# Recognition of the toxin MazF by a helical minibinder

The surface covered by this binder was a mixed one: a loop bearing hydrophobic side chains and a histidine, neighbouring strands edged by polar and charged residues, and an isoleucine-rich helix at the end of the chain. It belonged to MazF from Bacillales, the RNA-cleaving toxin of a toxin-antitoxin system. All structures and binding outcomes described here came from computation, not measurement.

The target sequence: MSITGTVERGSIVWMNFEPQAGHEQSLWRAALILSDGLIHPTVAPVAVVVPITNQAKGLPFETPVPAGIPINGALIGKPNLIQLTGVALPFQEKAIDLGARDATVIGKIDRTHPFYRAVEQKVIAIIIG

The starting binder, 63 residues long: MSREEYLEVIHQLKERIRIKEDLLKSKKVKNPEIIKHILESIADLRRILRKVIRAFEEFLAEQ

Computed backbone of the complex, before any changes:
């Protein structure tokens, strides 16, 4: 339906990765944005995302979130959620419609941040070889 | 949106699809779960592309 906040490179967003399945099969996760925002704000509100999960799946290139990345969980009704945790899943990188997934920007890291660089490098290695 | 903006959006969507299709064709990815995610990403992008192309065709018809 909509996007809350400004999506930029390094934005951390909270989004529903399976909106079509309804609430019983919803999959709300944090994600790291690797694109320079959206392809187009209304016609194609698509960004490149890498999902972040609190459960390691044993898949290639899982990238732990380091301590110290602040997020604003109050924006998603979780005021005690103040730091990003979990692992990024670079092999699940995708260009995806954030409006259809009700994305909310809850934080941001700079593109020079070690976590951003680690995730980006792994995505590049997967895509380009 | 202008004609040029539609064409740029279409180009970017096609480019992202092409990258994923080339990755599958290269056979560098062997893990079935990763292949599944790539295929799902391609399908999602193709749905978006179809909608944008239809919107573009309607835009052109109104000129």
């Amino acid at each position: 339906m909509s996007i809350t906040g400004t999506v930029e490179r390094g934005s951390i967003v909270w989004m529903n990765f399976e909106p079509q399945a309804g609430h019983e099969q919803s999959l709300w996760r944090a994600a790291l944005i690797l694109s320079d925002g959206l392809i187009h704000p209304t016609v194609a509100p698509v960004a490149v995302v890498v999902p972040i999960t609190n459960q390691a799946k044993g898949l290639p290139f899982e990238t732990p979130v380091p301590a110290g990345i602040p997020i604003n969980g109050a924006l998603i009704g979780k005021p005690n959620l103040i730091q990003l945790t979990g692992v990024a899943l670079p092999f699940q990188e995708k260009a995806i419609d954030l409006g259809a997934r009700d994305a909310t920007v809850i934080g941001k890291i700079d593109r020079t941040h070690p976590f951003y660089r680690a995730v980006e490098q792994k995505v590049i290695a997967i895509i380009i070889g | 949106m202008s004609r040029e903006e539609y064409l740029e959006v279409i180009h970017q969507l096609k480019e992202r699809i092409r990258i994923k299709e080339d990755l599958l064709k290269s056979k560098k990815v062997k893990n079935p779960e990763i292949i599944k995610h790539i295929l799902e990403s391609i399908a999602d992008l193709r749905r978006i592309l179809r909608k944008v192309i239809r919107a573009f065709e309607e835009f052109l018809a109104e000129q």

The binder laid two helices, joined by a short loop, across this surface. Each trial mutated the best design so far, called the reference, and was compared with it.

## Trial 1: L23W and N31D

Leu23, in the binder's first helix, rested against the target's Ile126 and Ile127, while Asn31, in the connecting loop, only grazed the target's Pro60. When L23W and N31D were applied, binding was predicted to go down. No reliable pose emerged. A bulky indole may have fitted the isoleucines poorly, or the new charge may have been unwelcome, but the two effects could not be separated.

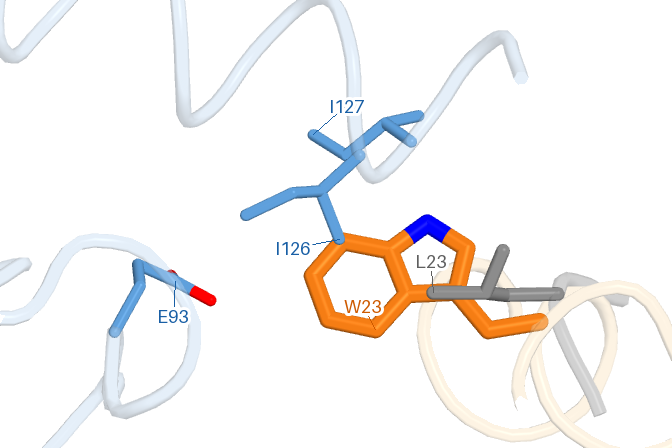
L23W near the target's Glu93, Ile126 and Ile127, with the old side chain gray, the new one orange and the target's residues blue. In every panel, a dashed line is a polar contact in that particular model; the description keeps to bonds found in a majority of the models.

## Trial 2: K20H

Lys20, in the binder's first helix, formed a salt bridge with the target's Glu93 and a hydrogen bond to its backbone. The sequence containing K20H was predicted to bind more loosely. Its placement on the target was uncertain. Histidine is shorter than lysine and mostly uncharged at neutral pH, so it probably could not replace those interactions.

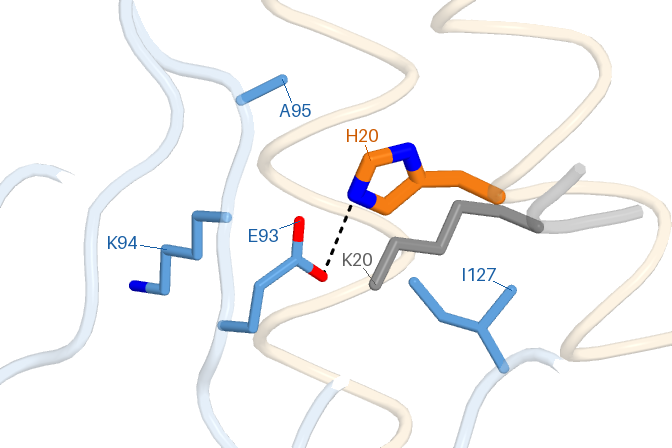
K20H beside the target's Glu93, Lys94, Ala95 and Ile127.

## Trial 3: V9L and E33Y

The binder's Val9, in the first helix, sat against the target's Ile39 and His40; Glu33, in the second, just brushed the target's Leu59. With V9L and E33Y, the modelled interaction was disfavoured. The complex had no dependable geometry. Leucine might have crowded a site suited to valine, although the tyrosine could equally have been responsible.

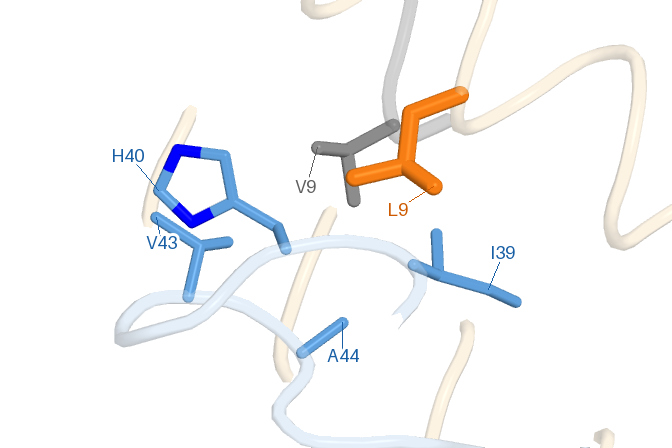
V9L with the target's Ile39, His40, Val43 and Ala44.

## Trial 4: L23W and R47N

This trial paired L23W, at the binder's contact with the target's Ile126 and Ile127, with R47N, at a second-helix position that had no lasting contact. With both applied, predicted binding fell. Trp23 lay against both isoleucines and hydrogen-bonded to the backbone of Ile126, while Asn47 stayed out of the interface. The contacts did not explain the loss. Tryptophan had now appeared in two poorer designs, which cast suspicion on it without isolating its effect.

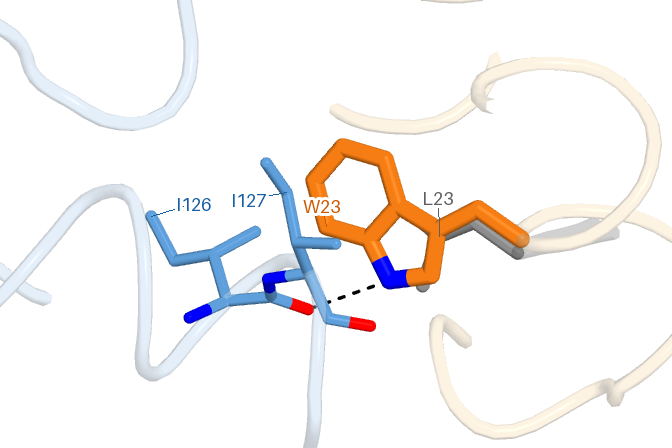
L23W next to the target's Ile126 and Ile127.

## Trial 5: R16I

Arg16, in the binder's first helix, leaned on the target's Ala95. The sequence containing R16I was expected to hold the target more loosely. Ile16 made only glancing contact with the target's Ile39 and Ala95. The binder's Ile48 picked up the target's Asp97, but Lys20 lost its hydrogen bond to the backbone of the target's Glu93. Arginine's long, flexible stem apparently reached a surface that a short, branched side chain could not.

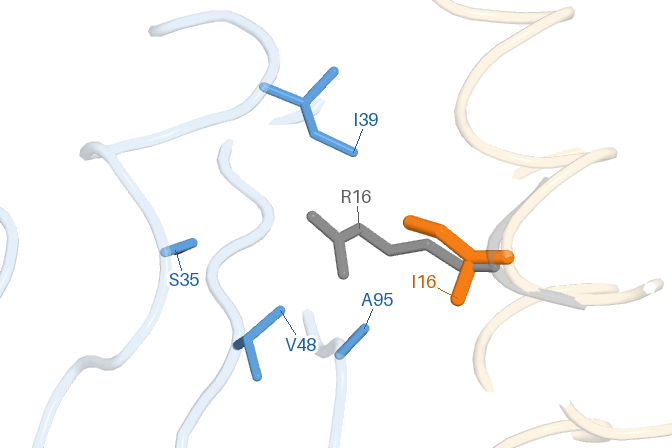
R16I among the target's Ser35, Ile39, Val48 and Ala95.

## Trial 6: M1F

Met1, at the binder's amino terminus, lay on the target's His40 and Val43. In the M1F variant, interaction was predicted to be strongly disfavoured. No trustworthy pose was found. Methionine can bend to follow an uneven surface, and a rigid phenyl ring may have been unable to do so here.

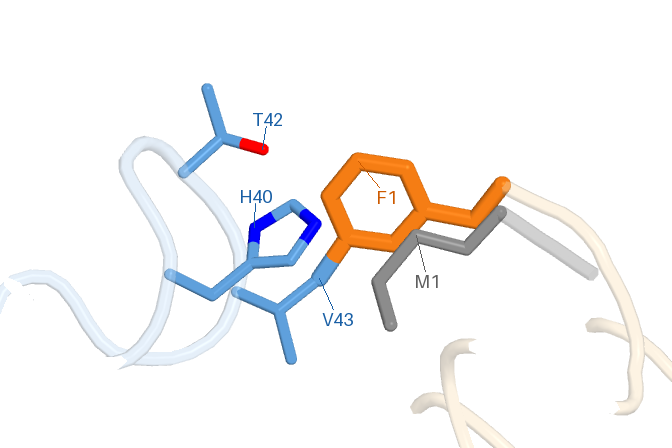
M1F alongside the target's His40, Thr42 and Val43.

## Trial 7: S41H

Ser41, in the binder's second helix, lightly touched the target's Lys94 and Ala95. When S41H was applied, predicted binding stayed roughly flat. His41 packed against Lys94 and hydrogen-bonded to the backbone of Ala95, while the binder's Leu23 lost touch with the target's Ile127. The gain and the loss may have cancelled. The starting design remained the reference.

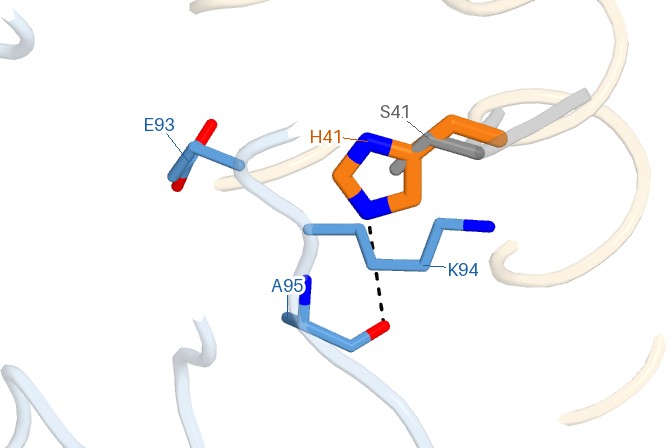
S41H facing the target's Glu93, Lys94 and Ala95.

## Trial 8: E33A and I48F

Both positions lay in the binder's second helix, where Glu33 skimmed the target's Leu59 and Ile48 packed against its Val46. The sequence containing E33A and I48F was predicted to bind more tightly, and it became the reference. Ala33 made no persistent contact, whereas Phe48 spread over the target's Ala44, Val46 and Asp97. The binder's Tyr6 also met the target's Val43. Wider coverage by the aromatic ring was a plausible cause, but removing the glutamate could have contributed, and neither mutation was tried alone.

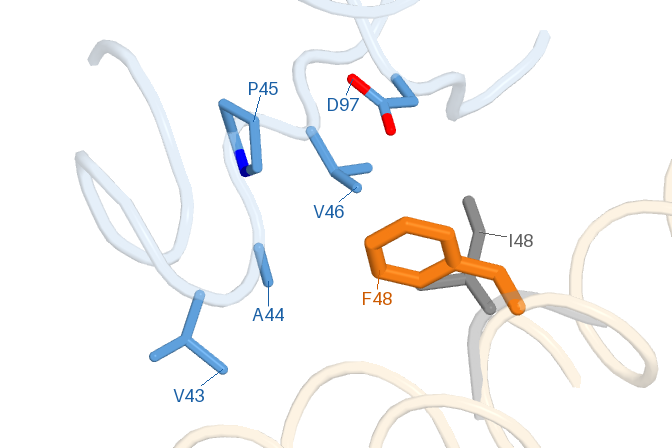
I48F with the target's Val43, Ala44, Pro45, Val46 and Asp97.

## Trial 9: V9S

In the new reference, the binder's Val9 still nestled against the target's Ile39 and His40. Under V9S, the computed interaction was heavily disfavoured. The binder could not be placed with confidence. Serine is smaller, polar and a modest helix former, so it probably gave up the nonpolar packing that valine had supplied.

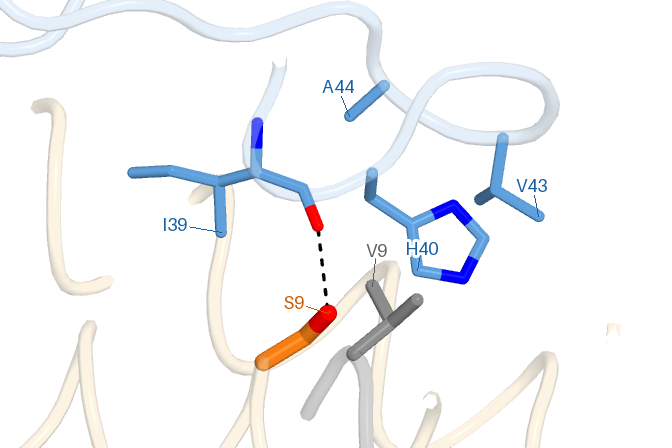
V9S near the target's Ile39, His40, Val43 and Ala44.

## Trial 10: Q12S

Gln12, about one turn further along the binder's first helix, also lay against the target's Ile39. When Q12S was applied, binding was predicted to drop sharply. The pose was left unresolved. Although glutamine has a polar tip, its methylene groups can cover a hydrophobic neighbour, and serine was probably too short for that task.

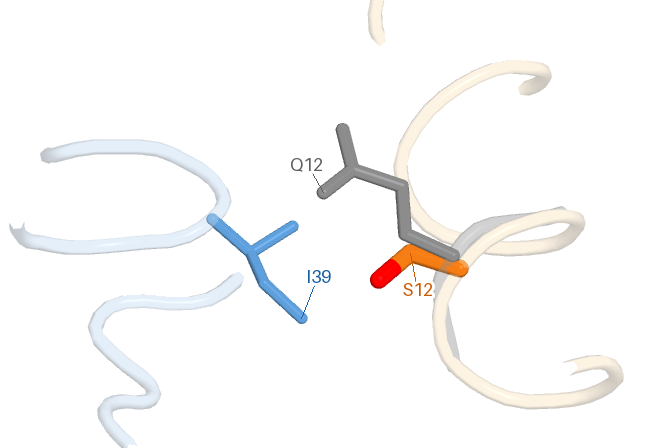
Q12S by the target's Ile39, with the variant laid onto the earlier design's pose.

## Trial 11: K28R

Lys28, in the binder's connecting loop, donated a hydrogen bond to the backbone of the target's Ile128. The sequence containing K28R was predicted to bind far more tightly, and it replaced the reference, keeping E33A and I48F.

Arg28 hydrogen-bonded to the backbone of the target's Ile126 and Ile127 and packed against its Gly129. Elsewhere, the binder's Ser41 settled against the target's Lys94, and Tyr6 left the target's Val43. The carboxyl end of a helix exposes carbonyl oxygens that lack partners within it. Arginine's broad guanidinium group can bridge neighbouring carbonyls, and it probably capped this helix better than lysine's amine, with no change in charge.

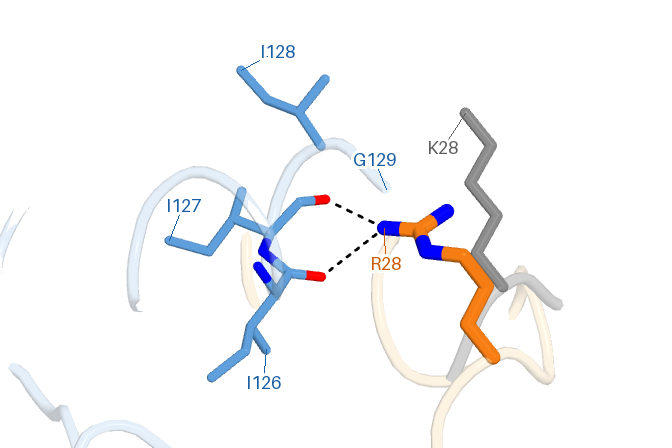
K28R at the target's Ile126, Ile127, Ile128 and Gly129.

## Trial 12: H37N and S41Q

In the binder's second helix, His37 hydrogen-bonded to the backbone of the target's Gln92 and packed against Gln92 and Lys94; Ser41 also touched Lys94. With H37N and S41Q, interaction was predicted to be greatly disfavoured. No convincing complex resulted. Asparagine can form hydrogen bonds but lacks histidine's ring for packing, although this trial could not apportion the loss between the mutations.

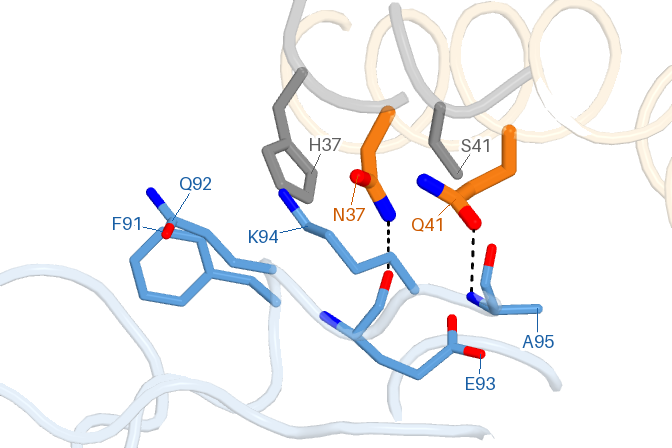
H37N and S41Q opposite the target's Phe91, Gln92, Glu93, Lys94 and Ala95.

## Trial 13: V9P and K51F

The binder's Val9 contacted the target's Ile39 and His40, whereas Lys51, in the second helix, had no steady partner on the target. When V9P and K51F were applied, predicted binding fell steeply. The binder's position was poorly defined. Proline lacks the backbone NH needed within a helix and may have distorted this one, though a cost from Phe51 could not be excluded.

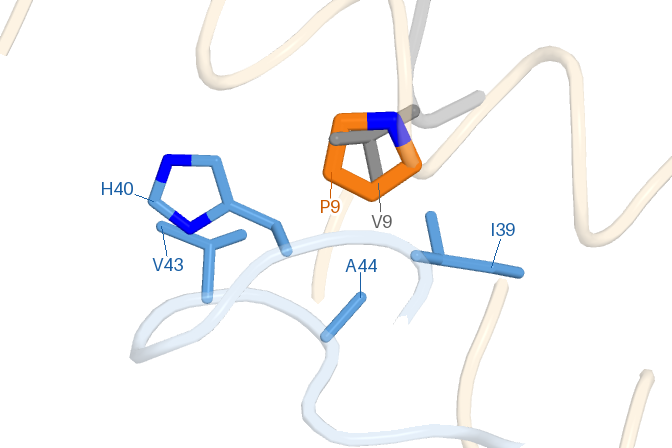
V9P near the target's Ile39, His40, Val43 and Ala44, with the variant laid onto the earlier design's pose.

## Trial 14: V9S and H37N

These mutations altered both binder helices, at Val9 against the target's Ile39 and His40, and at His37 against its Gln92 and Lys94. The sequence containing them was expected to bind much more loosely. It yielded no credible pose. V9S alone had been very costly in the previous reference, so the result said little about H37N.

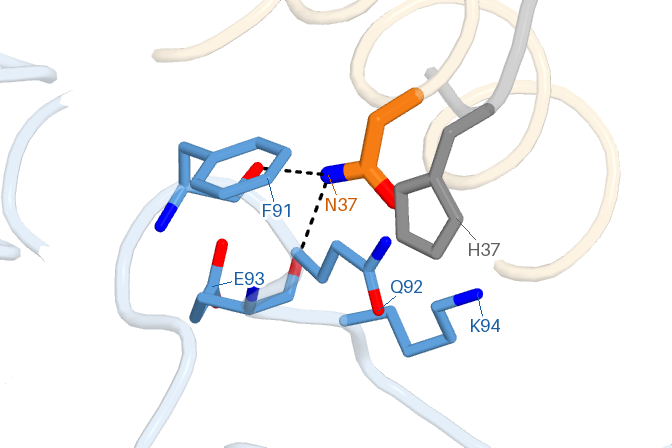
H37N beside the target's Phe91, Gln92, Glu93 and Lys94.

## Trial 15: E5D and H37N

Glu5, early in the binder's first helix, made only slight contact with the target's His40, while His37 engaged the target's Gln92 and Lys94. Under E5D and H37N together, the modelled interaction was strongly disfavoured. The arrangement of the complex was again in doubt. Both replacements were smaller than the originals, and either might have weakened the fit.

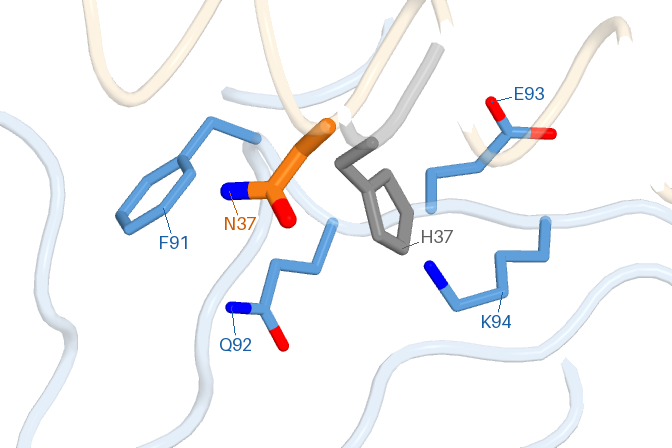
H37N with the target's Phe91, Gln92, Glu93 and Lys94.

## Trial 16: E5D

Here only the binder's Glu5, at the fringe of the target's His40, was changed. When E5D was applied alone, binding was predicted to go down markedly. No reliable pose was obtained, and so faint a contact did not account for the effect. Aspartate keeps the charge but has less reach and suits a helix less well, either of which might have mattered. The preceding loss therefore need not have come from H37N.

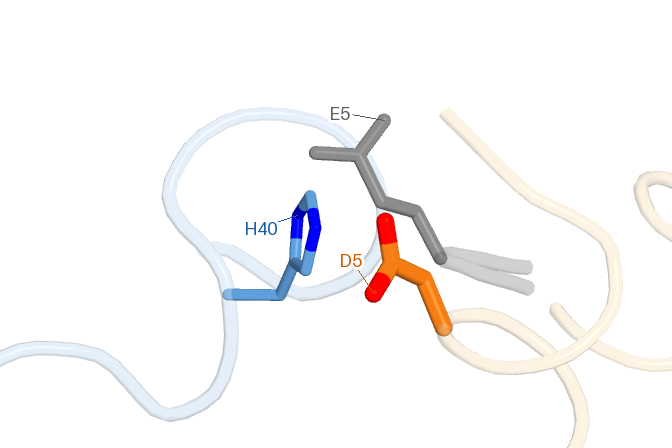
E5D near the target's His40.

## Trial 17: S41Q

The binder's Ser41 sat against the target's Lys94. The sequence containing only S41Q was predicted to bind far more loosely. It could not be positioned reliably, and this mutation alone could have explained trial 12. Bulk was an incomplete explanation, since histidine had been tolerated here in the starting design. Glutamine's particular shape or hydrogen-bonding pattern may have been unsuitable, or the site may have become less forgiving in the newer reference.

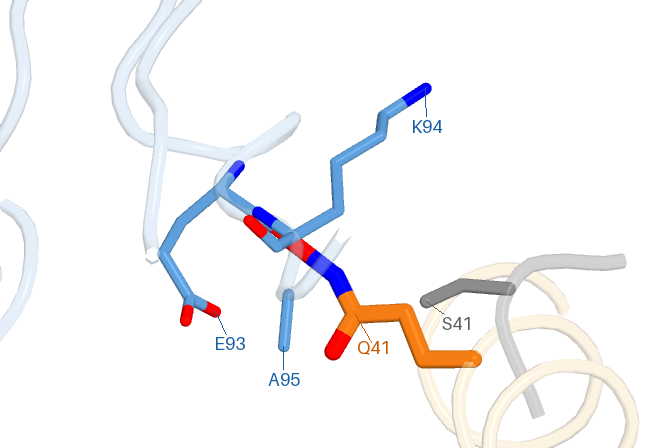
S41Q facing the target's Glu93, Lys94 and Ala95.

## Trial 18: M1P and S41Q

The binder's Met1 covered the target's His40 and Val43, and Ser41 adjoined its Lys94. With M1P and S41Q, interaction was predicted to be heavily disfavoured.

Pro1 and Gln41 kept those partners. The binder's Glu5 gained packing and a hydrogen bond with the target's His40, and Tyr6 returned to the target's Val43. Further along the first helix, however, Leu13, Arg16 and Ile19 lost the target's Ile39, Ala95 and Ile127, respectively. The helix seemed to have gained contact at its tip at the expense of its length. Since S41Q was damaging alone, proline's own effect remained unclear.

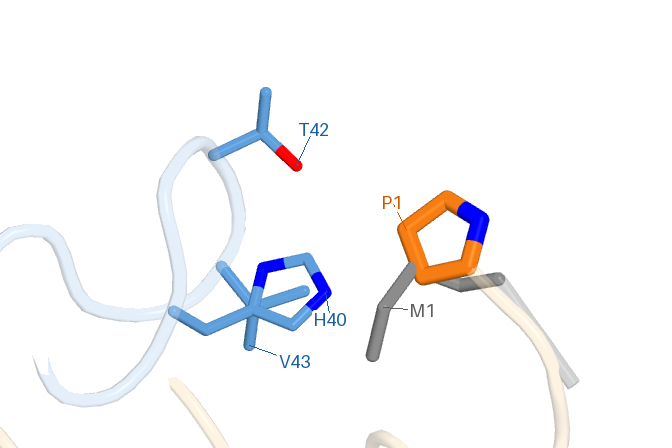
M1P alongside the target's His40, Thr42 and Val43.

## The final design

The best design was the reference established in trial 11, carrying K28R, E33A and I48F. It was predicted to bind far better than the start, and its interface was modelled with confidence.

Its sequence: MSREEYLEVIHQLKERIRIKEDLLKSKRVKNPAIIKHILESIADLRRFLRKVIRAFEEFLAEQ

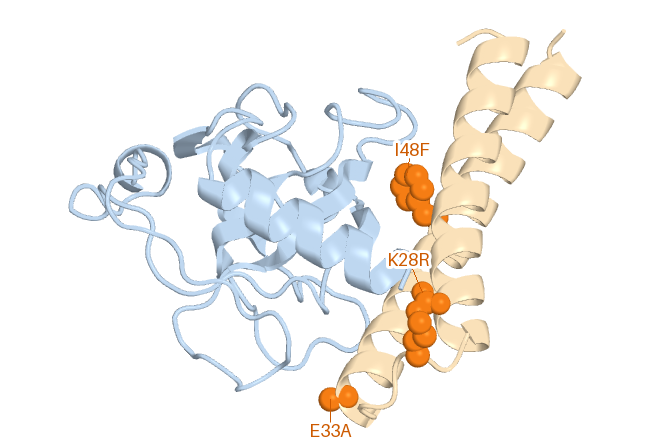
The whole final complex, with the target pale blue, the binder pale orange and the side chains of K28R, E33A and I48F as orange spheres.

## What MazF asked of a binder

The predictions favoured arginine at binder position 28, bonded to the backbone at the end of the target's last helix, with Ile19 and Leu23 covering the isoleucines there. They also favoured phenylalanine at 48, over the target's Ala44, Val46 and Asp97, although only in company with alanine at 33.

Around the target's Ile39, His40 and Val43, the preferred binder offered a flexible Met1, a compact Val9 and the longer Glu5 and Gln12, supported by Leu13 and Val52. In the middle, it needed Arg16 to reach the target's Val48 and Ala95, and a positive Lys20 for the target's Glu93. Binder residues His37 and Ser41 met the target's Gln92 and Lys94, though the need for histidine was never tested alone. The binder's Ile34 and Leu45 added nonpolar packing and its Asp44 formed a salt bridge with the target's Arg101, but none was varied.

The predictions argued against shorter side chains at binder positions 5, 9, 12, 16 and 20, phenylalanine at 1 and glutamine at 41. Less certainly, they discouraged tryptophan at 23 and leucine or proline at 9. Overall, they favoured side chains that extended coverage or satisfied exposed target backbone while leaving both helices seated.